Stepwise changes to a minibinder against a zinc ribbon domain-containing protein

The target was a zinc ribbon domain-containing protein from Methanomassiliicoccales.

Target sequence: MTVGYVRFFVCEKCGKRIELAWGMSYLYGWGNTELLERIDSGKYGRKAKEVRGSHQEALCHLEDHPFICRCGHIEDCKSLVMISNDLSKPEVYYSSEHMCPVCNKRMRPLKESDEIRCPGCGGEMEEDLKSMIIID

Starting binder sequence: QLTFYEISFLLSILVDFARRLNPAPYEVYFEGGRRRYRISAEGFKEVIEIFADELSEELKEMFEELYKYFFER

In silico complex, binder last:
């Protein structure tokens, strides 16, 4: 439960390639007592501590996940996430906030339905499906 | 449709199965200080076929969806 993956996108107009990554943290996956101690001590902020206090049953982990801004900026972010124990339809109790470095607005997690635009020229991006890349 | 968490779970199983094979049906390289596995569509199918008897019907169906997620999007 500690592996991640990447997806590759290539701009149809200028050929720029970007890589986006998903994955649970090797060190701070579910059941990690050091992570729980860090949350409870407030190292991830007061809100995270309060949410864990209200949801002692929550699965807690760090993860890499791409985030997207309304301005079109996209980047991989490392987030603390707390979810219910229903992995087919998890309820998210907490997720780290990430501010866009370009426009300073709150970003959101990238969804499968989102359209990705080239950061260099604004062209459409096409996914490269030639192989599966797993990060361990 | 698989959730992110289901994908992560299935990938862990896939890698565990694949590394038991000799030769393992993947290429290994390092980037950014982390190990990466490159697995082809054919390699994916080989691993699942060889280890099919260790999979429940539910897991078999989930690996079919995982294959589509990575190779047939």
């Amino acid at each position: 439960m500690t592996v991640g993956y990447v997806r590759f996108f290539v701009c149809e107009k200028c050929g720029k390639r970007i890589e986006l990554a998903w994955g649970m943290s090797y060190l701070y996956g579910w059941g990690n007592t050091e992570l729980l101690e860090r949350i409870d001590s407030g190292k991830y902020g007061r809100k995270a501590k309060e949410v864990r206090g209200s949801h002692q049953e929550a699965l807690c982990h760090l993860e890499d996940h791409p985030f997207i801004c309304r301005c079109g900026h996209i980047e991989d972010c490392k987030s603390l996430v707390m979810i219910s124990n229903d992995l087919s339809k998890p309820e998210v109790y907490y997720s780290s906030e990430h501010m866009c470095p370009v426009c300073n607005k709150r970003m959101r997690p990238l969804k499968e339905s989102d359209e990705i635009r080239c950061p260099g020229c604004g062209g459409e991006m096409e996914e490269d499906l030639k192989s599966m890349i797993i990060i361990d | 449709q698989l959730t992110f968490y289901e994908i992560s779970f299935l990938l862990s199983i896939l890698v565990d199965f694949a590394r038991r094979l000799n030769p393992a049906p993947y290429e290994v390289y390092f980037e950014g200080g982390r190990r990466r596995y490159r697995i082809s569509a054919e390699g994916f199918k080989e691993v699942i076929e060889i280890f099919a008897d260790e999979l429940s019907e539910e897991l078999k169906e989930m690996f079919e969806e995982l294959y589509k997620y990575f190779f047939e999007r």

All structures and effects on binding were predicted computationally rather than measured.

Step 1 introduced p.Arg35Thr into the binder's second strand, where Arg35 formed a backbone hydrogen bond with target Asp136. Predicted binding was essentially unchanged, and the starting design remained the current lead. Thr35 made the same bond, which involves only main-chain atoms and so probably had little need of the arginine side chain.

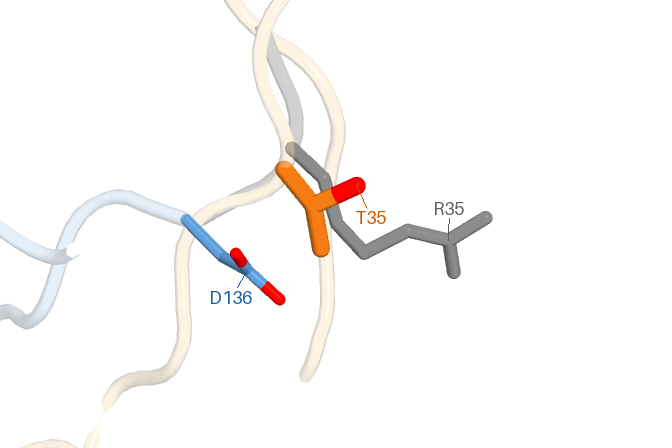
The p.Arg35Thr change beside target Asp136, with the old side chain in gray, the new one in orange and target residues in blue. Dashes in these pictures mark polar contacts in a single prediction; the discussion ignores those that don't recur across predictions.

Step 2 tested p.Arg35Met at the same backbone link to target Asp136. There was no appreciable predicted gain or loss, and the change was set aside. Met35 preserved the link, while binder Thr3 and Ser8 lost contacts elsewhere. Position 35 appeared to tolerate charged, polar and hydrophobic side chains alike.

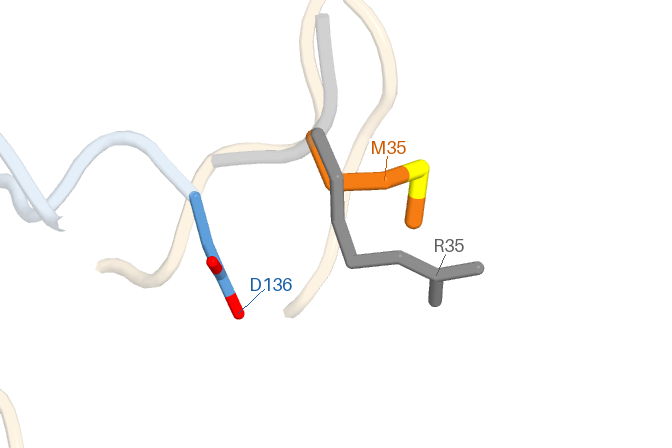
The p.Arg35Met change beside target Asp136.

Step 3 combined p.Thr3Asn/p.Leu14Met. Thr3, in the binder's N-terminal loop, had hydrogen-bonded to the backbone of target Leu87 and touched Ser88, while Leu14, in the first helix, lay against target Met132. Predicted binding was improved, and this design became the current lead. Asn3 kept the bond to Leu87, Met14 only grazed target Ile134, and binder Val15 gained contact with target Asp136. With several other contacts lost, the structure offered no clear explanation, and neither change could be credited alone.

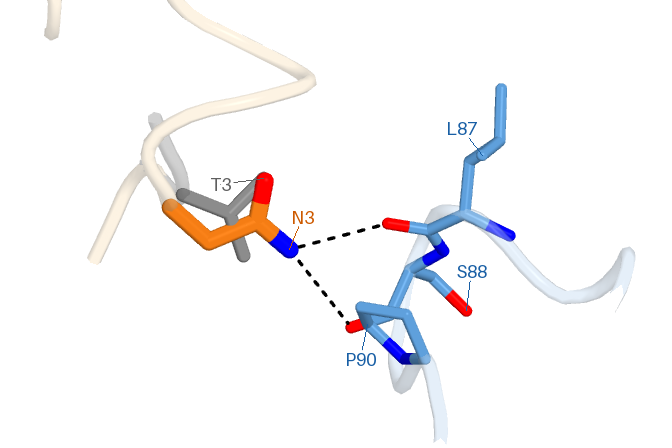
The p.Thr3Asn change with target Leu87, Ser88 and Pro90.

In step 4, p.Phe71Leu replaced a ring in the binder's third helix that rested against target Ser131 and Met132. Predicted binding was weaker, so Phe71 stayed. Leu71 reached the same residues, but the salt bridge from binder Arg19 to target Asp136 disappeared. The smaller side chain may have filled the site less well, although its own contacts did not account for the result.

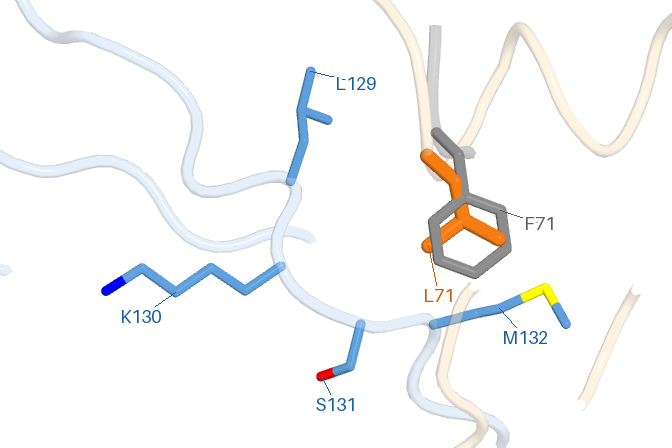
The p.Phe71Leu change with target Lys130, Ser131 and Met132.

Step 5, p.Val15Ala, shortened a first-helix residue that touched target Asp136. Predicted binding stayed about level, and valine was retained. Ala15 only brushed target Val3, Ile134 and Asp136, but binder Met14, Tyr37 and Ile39 gained contacts that may have compensated.

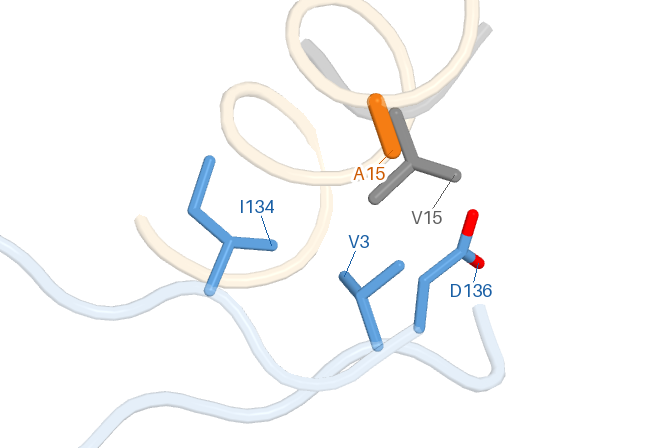
The p.Val15Ala change with target Val3, Ile134 and Asp136.

Step 6 made the change p.Tyr69Gln in the third helix. Tyr69 had hydrogen-bonded to target Tyr5, Arg7 and Glu112, and also leaned against Tyr5 and Glu112. The result was a predicted loss, and the change was discarded. Gln69 made only marginal contact with Glu112. Although glutamine can form hydrogen bonds, it probably lacked the reach and flat surface that let tyrosine engage these residues together.

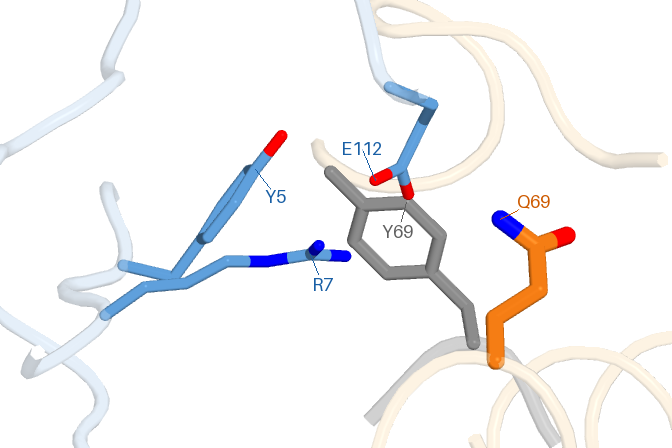
The p.Tyr69Gln change with target Tyr5, Arg7 and Glu112.

In step 7, p.Tyr26Phe removed the hydroxyl from a binder loop residue with no persistent target contact. Predicted binding was effectively the same, leaving the current lead in place. Phe26 also stayed clear of the target, which likely explained the indifference.

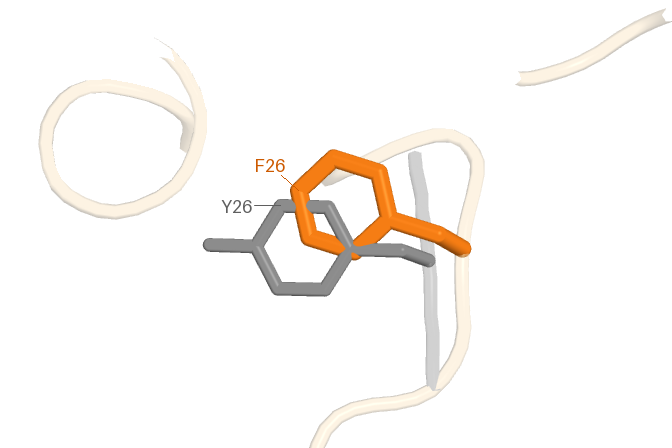
The p.Tyr26Phe change, with no target residue close enough to be drawn.

Step 8 applied p.Arg73Tyr to the binder's C-terminal residue. Arg73 had formed a salt bridge with target Glu127 and touched Leu129 and Arg7, the latter carrying a like charge. Predicted binding was reduced, and arginine was kept. Tyr73 held only the Leu129 contact, suggesting that the salt bridge was worth more than relief from the nearby positive charge.

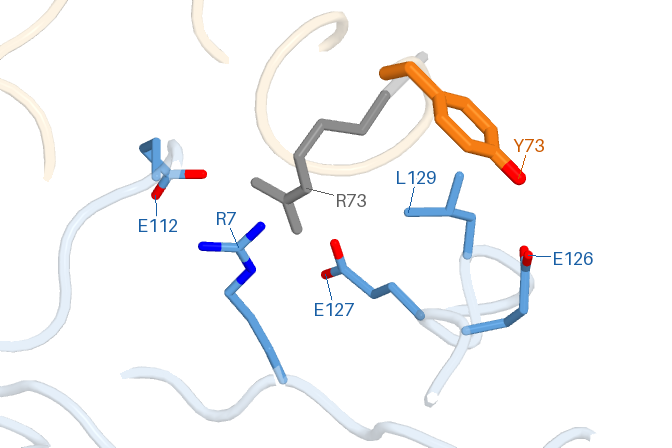
The p.Arg73Tyr change with target Arg7, Glu127 and Leu129.

Step 9 introduced p.Arg38Leu into the second strand, where Arg38 lay across target Ser131 and Ile133. Predicted binding was stronger, and the variant was adopted as the current lead. Leu38 contacted target Phe8 and Ile133, a hydrophobic pair that plausibly suited leucine better than a charged group. Binder Ala41 also gained a backbone hydrogen bond with target Lys130, while Arg36 lost its salt bridge to target Glu19 and Glu31 no longer lay near that same acidic residue.

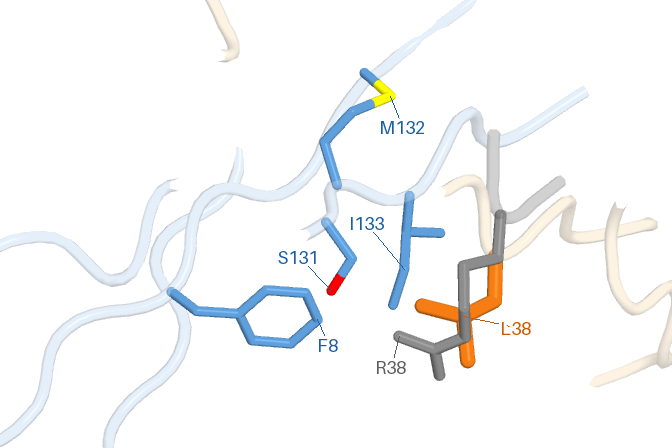
The p.Arg38Leu change with target Phe8, Ser131 and Ile133.

In step 10, p.Leu38Thr altered the residue now lying against target Phe8 and Ile133. This weakened predicted binding, so Leu38 remained. Thr38 touched Ile133 but not Phe8, and the backbone bond from binder Ala41 to target Lys130 was lost. Threonine was probably too short and polar to cover the patch.

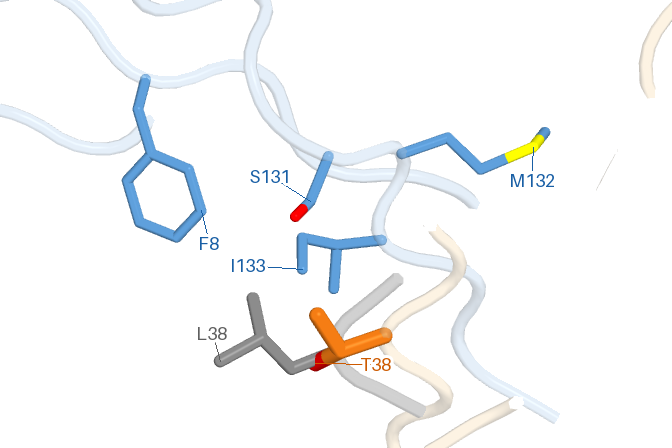
The p.Leu38Thr change with target Phe8 and Ile133.

Step 11 repeated p.Arg35Thr on the current lead, in which Arg35 still paired through its backbone with target Asp136. Predicted binding was again about the same, and the change was not taken up. Thr35 maintained the pairing, consistent with a main-chain role for this position.

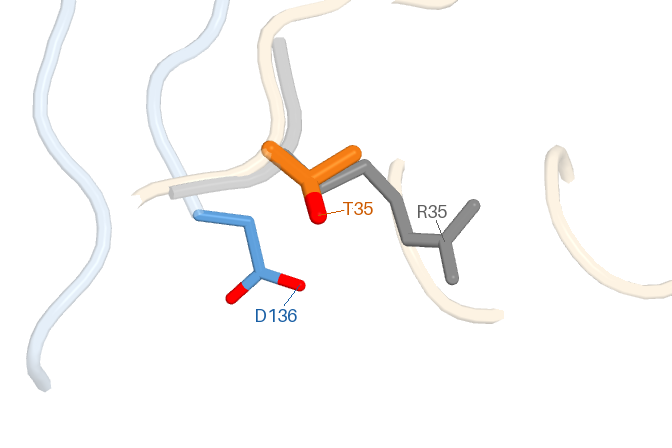
The p.Arg35Thr change next to target Asp136.

Step 12 paired p.Leu38Ile/p.Tyr69Glu. Leu38 had contacted target Phe8 and Ile133, and Tyr69 had both hydrogen-bonded to and rested against target Tyr5, Arg7 and Glu112. A large predicted loss followed, and both changes were dropped. Ile38 merely skimmed target Ser131 and Met132, while Glu69 formed a salt bridge with Arg7 but sat near the like-charged Glu112. Loss of the ring, charge repulsion and a poorer fit of isoleucine could all have contributed, and their shares could not be separated.

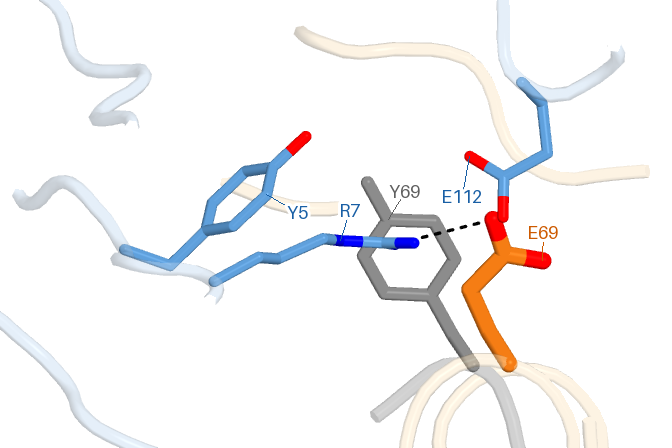
The p.Tyr69Glu change with target Tyr5, Arg7 and Glu112.

Step 13 placed p.Arg36Leu/p.Ile39Leu in the second strand. Arg36 had lain against target Ile133 and Ile135, while Ile39 touched target Ile134 and shared a backbone hydrogen bond with Met132. Predicted binding showed no clear change, and the current lead stood. The leucines preserved these interactions, and Leu39 also rested against Met132. Leucine could presumably supply the same nonpolar surface as the aliphatic stem of arginine.

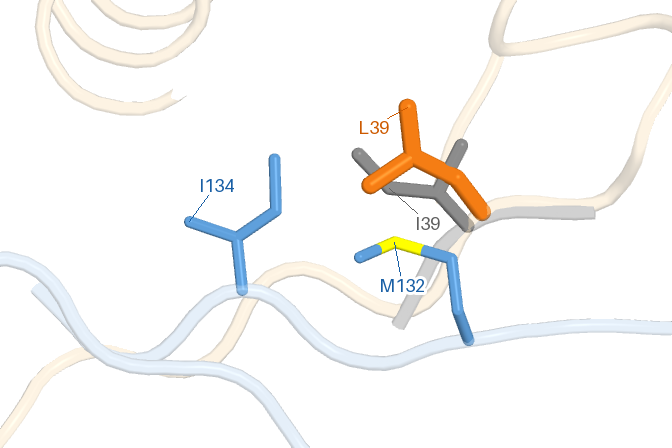
The p.Ile39Leu change with target Met132 and Ile134.

In step 14, p.Glu72Arg reversed the charge of a residue in the binder's C-terminal loop that scarcely reached target Leu129. Predicted binding was largely unaffected, and Glu72 was retained. Arg72 found no stable partner, so charge at this peripheral position seemed to matter little.

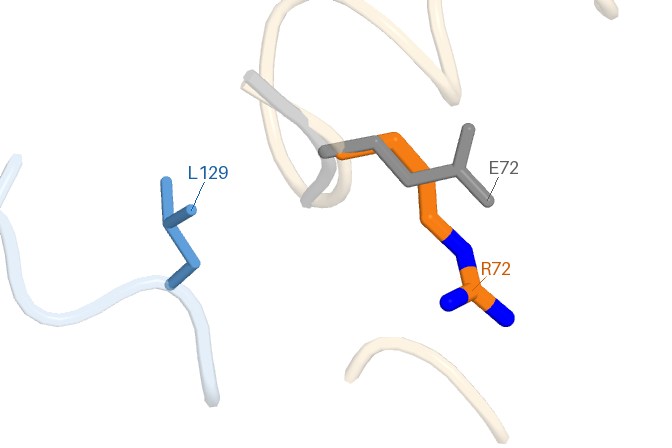
The p.Glu72Arg change near target Leu129.

Step 15 returned to p.Phe71Leu, with Phe71 now touching target Lys130 as well as Ser131 and Met132. Predicted binding was much weaker, and the change was rejected. Leu71 did not reach Lys130, and binder Leu38 lost contact with target Phe8. Together with step 4, this suggested that the broad ring helped seat the binder along this stretch of the target.

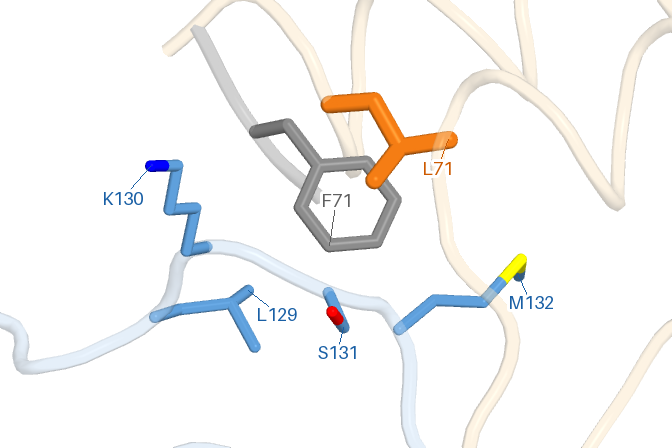
The p.Phe71Leu change with target Leu129, Lys130, Ser131 and Met132.

Step 16 combined p.Tyr29Pro/p.Arg34Phe. Tyr29, in the first strand, had only grazed target Ile133, while Arg34, in the second, hydrogen-bonded to the backbone of target Thr2 and touched Ile135 and Asp136. The pair reduced predicted binding and was not kept. Pro29 had no lasting target contact, and Phe34 lay against target Tyr26 and Ile135 without the Thr2 bond. Either that missing bond or proline, which lacks the amide hydrogen used in strand pairing, may have been responsible.

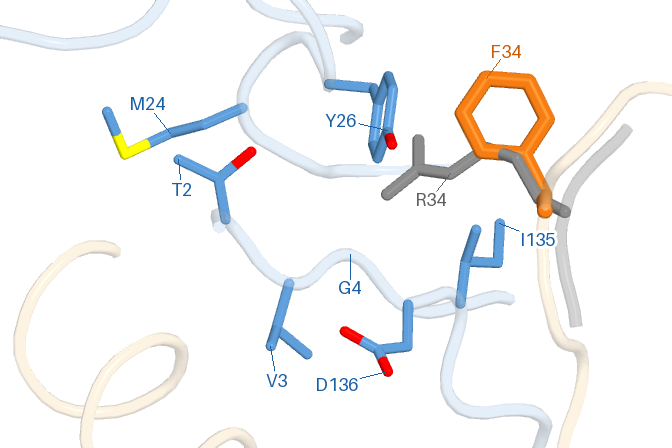
The p.Arg34Phe change with target Thr2, Tyr26, Ile135 and Asp136.

Step 17 introduced p.Ser8Met into the first helix, where Ser8 made only slight contact with target Met1, Val3 and Met24. A predicted gain made this variant the current lead. Met8 nestled among all of these and also reached target Tyr5 and Gly23, so its long, flexible side chain probably filled a largely hydrophobic space that serine had left open. Elsewhere, binder Tyr37 gained a hydrogen bond to target Asp136, while Ala41 lost its bond to target Lys130.

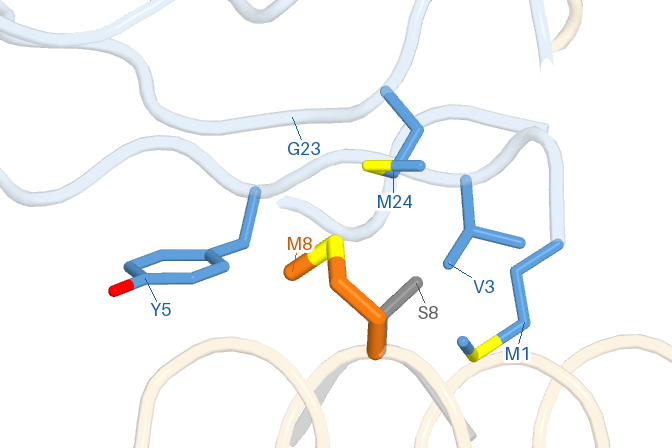
The p.Ser8Met change with target Met1, Val3, Tyr5, Gly23 and Met24.

Step 18 tested p.Ile39Ala/p.Phe70Ile. Ile39 had engaged target Met132 through both backbone and side chain, and Phe70, in the third helix, had rested against target Tyr5, Arg7 and Met132. Predicted binding was sharply reduced, and neither change was carried forward. Ala39 kept only the backbone bond, Ile70 touched only Met132, and binder Leu38 lost target Phe8. Shrinking both side chains likely left the area around Met132 underfilled, though neither change was tested alone.

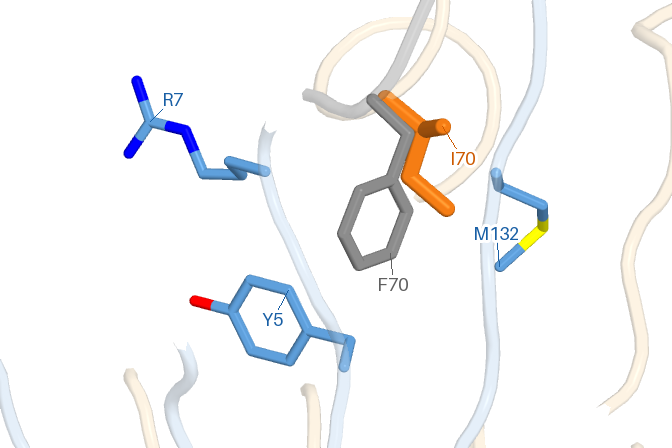
The p.Phe70Ile change with target Tyr5, Arg7 and Met132.

The best design overall came from step 17 and carried p.Thr3Asn/p.Ser8Met/p.Leu14Met/p.Arg38Leu. Its predicted binding was much stronger than that of the starting design, and its interface was modelled with confidence.

Final binder sequence: QLNFYEIMFLLSIMVDFARRLNPAPYEVYFEGGRRRYLISAEGFKEVIEIFADELSEELKEMFEELYKYFFER

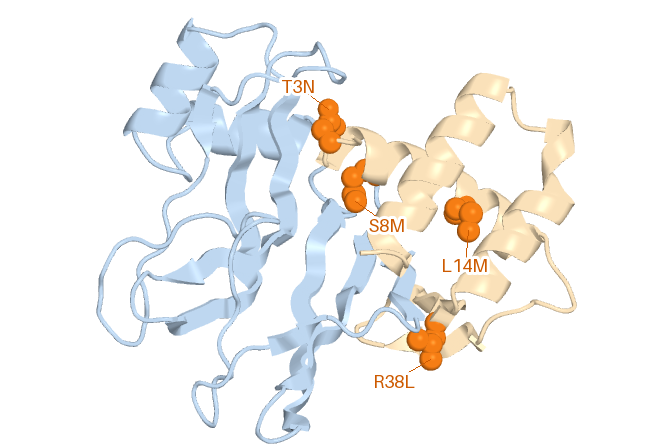
The whole final complex, with the target in pale blue, the binder in pale orange and side chains differing from the start as orange spheres.

Overall, the predictions favored a binder whose second strand paired through residues 35, 37 and 39 with target Asp136, Ile134 and Met132, flanked by well-fitting hydrophobic side chains. Leucine suited binder position 38, beside target Phe8, and methionine suited position 8, among target Met1, Val3 and Met24. In the first helix, Phe4 lay against target Trp22 and Met24, Tyr5 against target Trp30 and Ile83, and Leu11 against target Val3 and Ile134, although none was varied. At the binder's C-terminal end, the predictions favored tyrosine at 69 for its ring and hydrogen bonds, phenylalanine at 71, and arginine at 73 opposite target Glu127.

Binder positions 15, 26, 35 and 72 tolerated the changes tried, as did 36 and 39 when both became leucine. The predictions argued against a short polar residue at 38, replacing the rings at 69 or 71 with nonaromatic side chains, and removing the charge at 73. They also disfavored shrinking 39 and 70 together, and combining proline at 29 with phenylalanine at 34.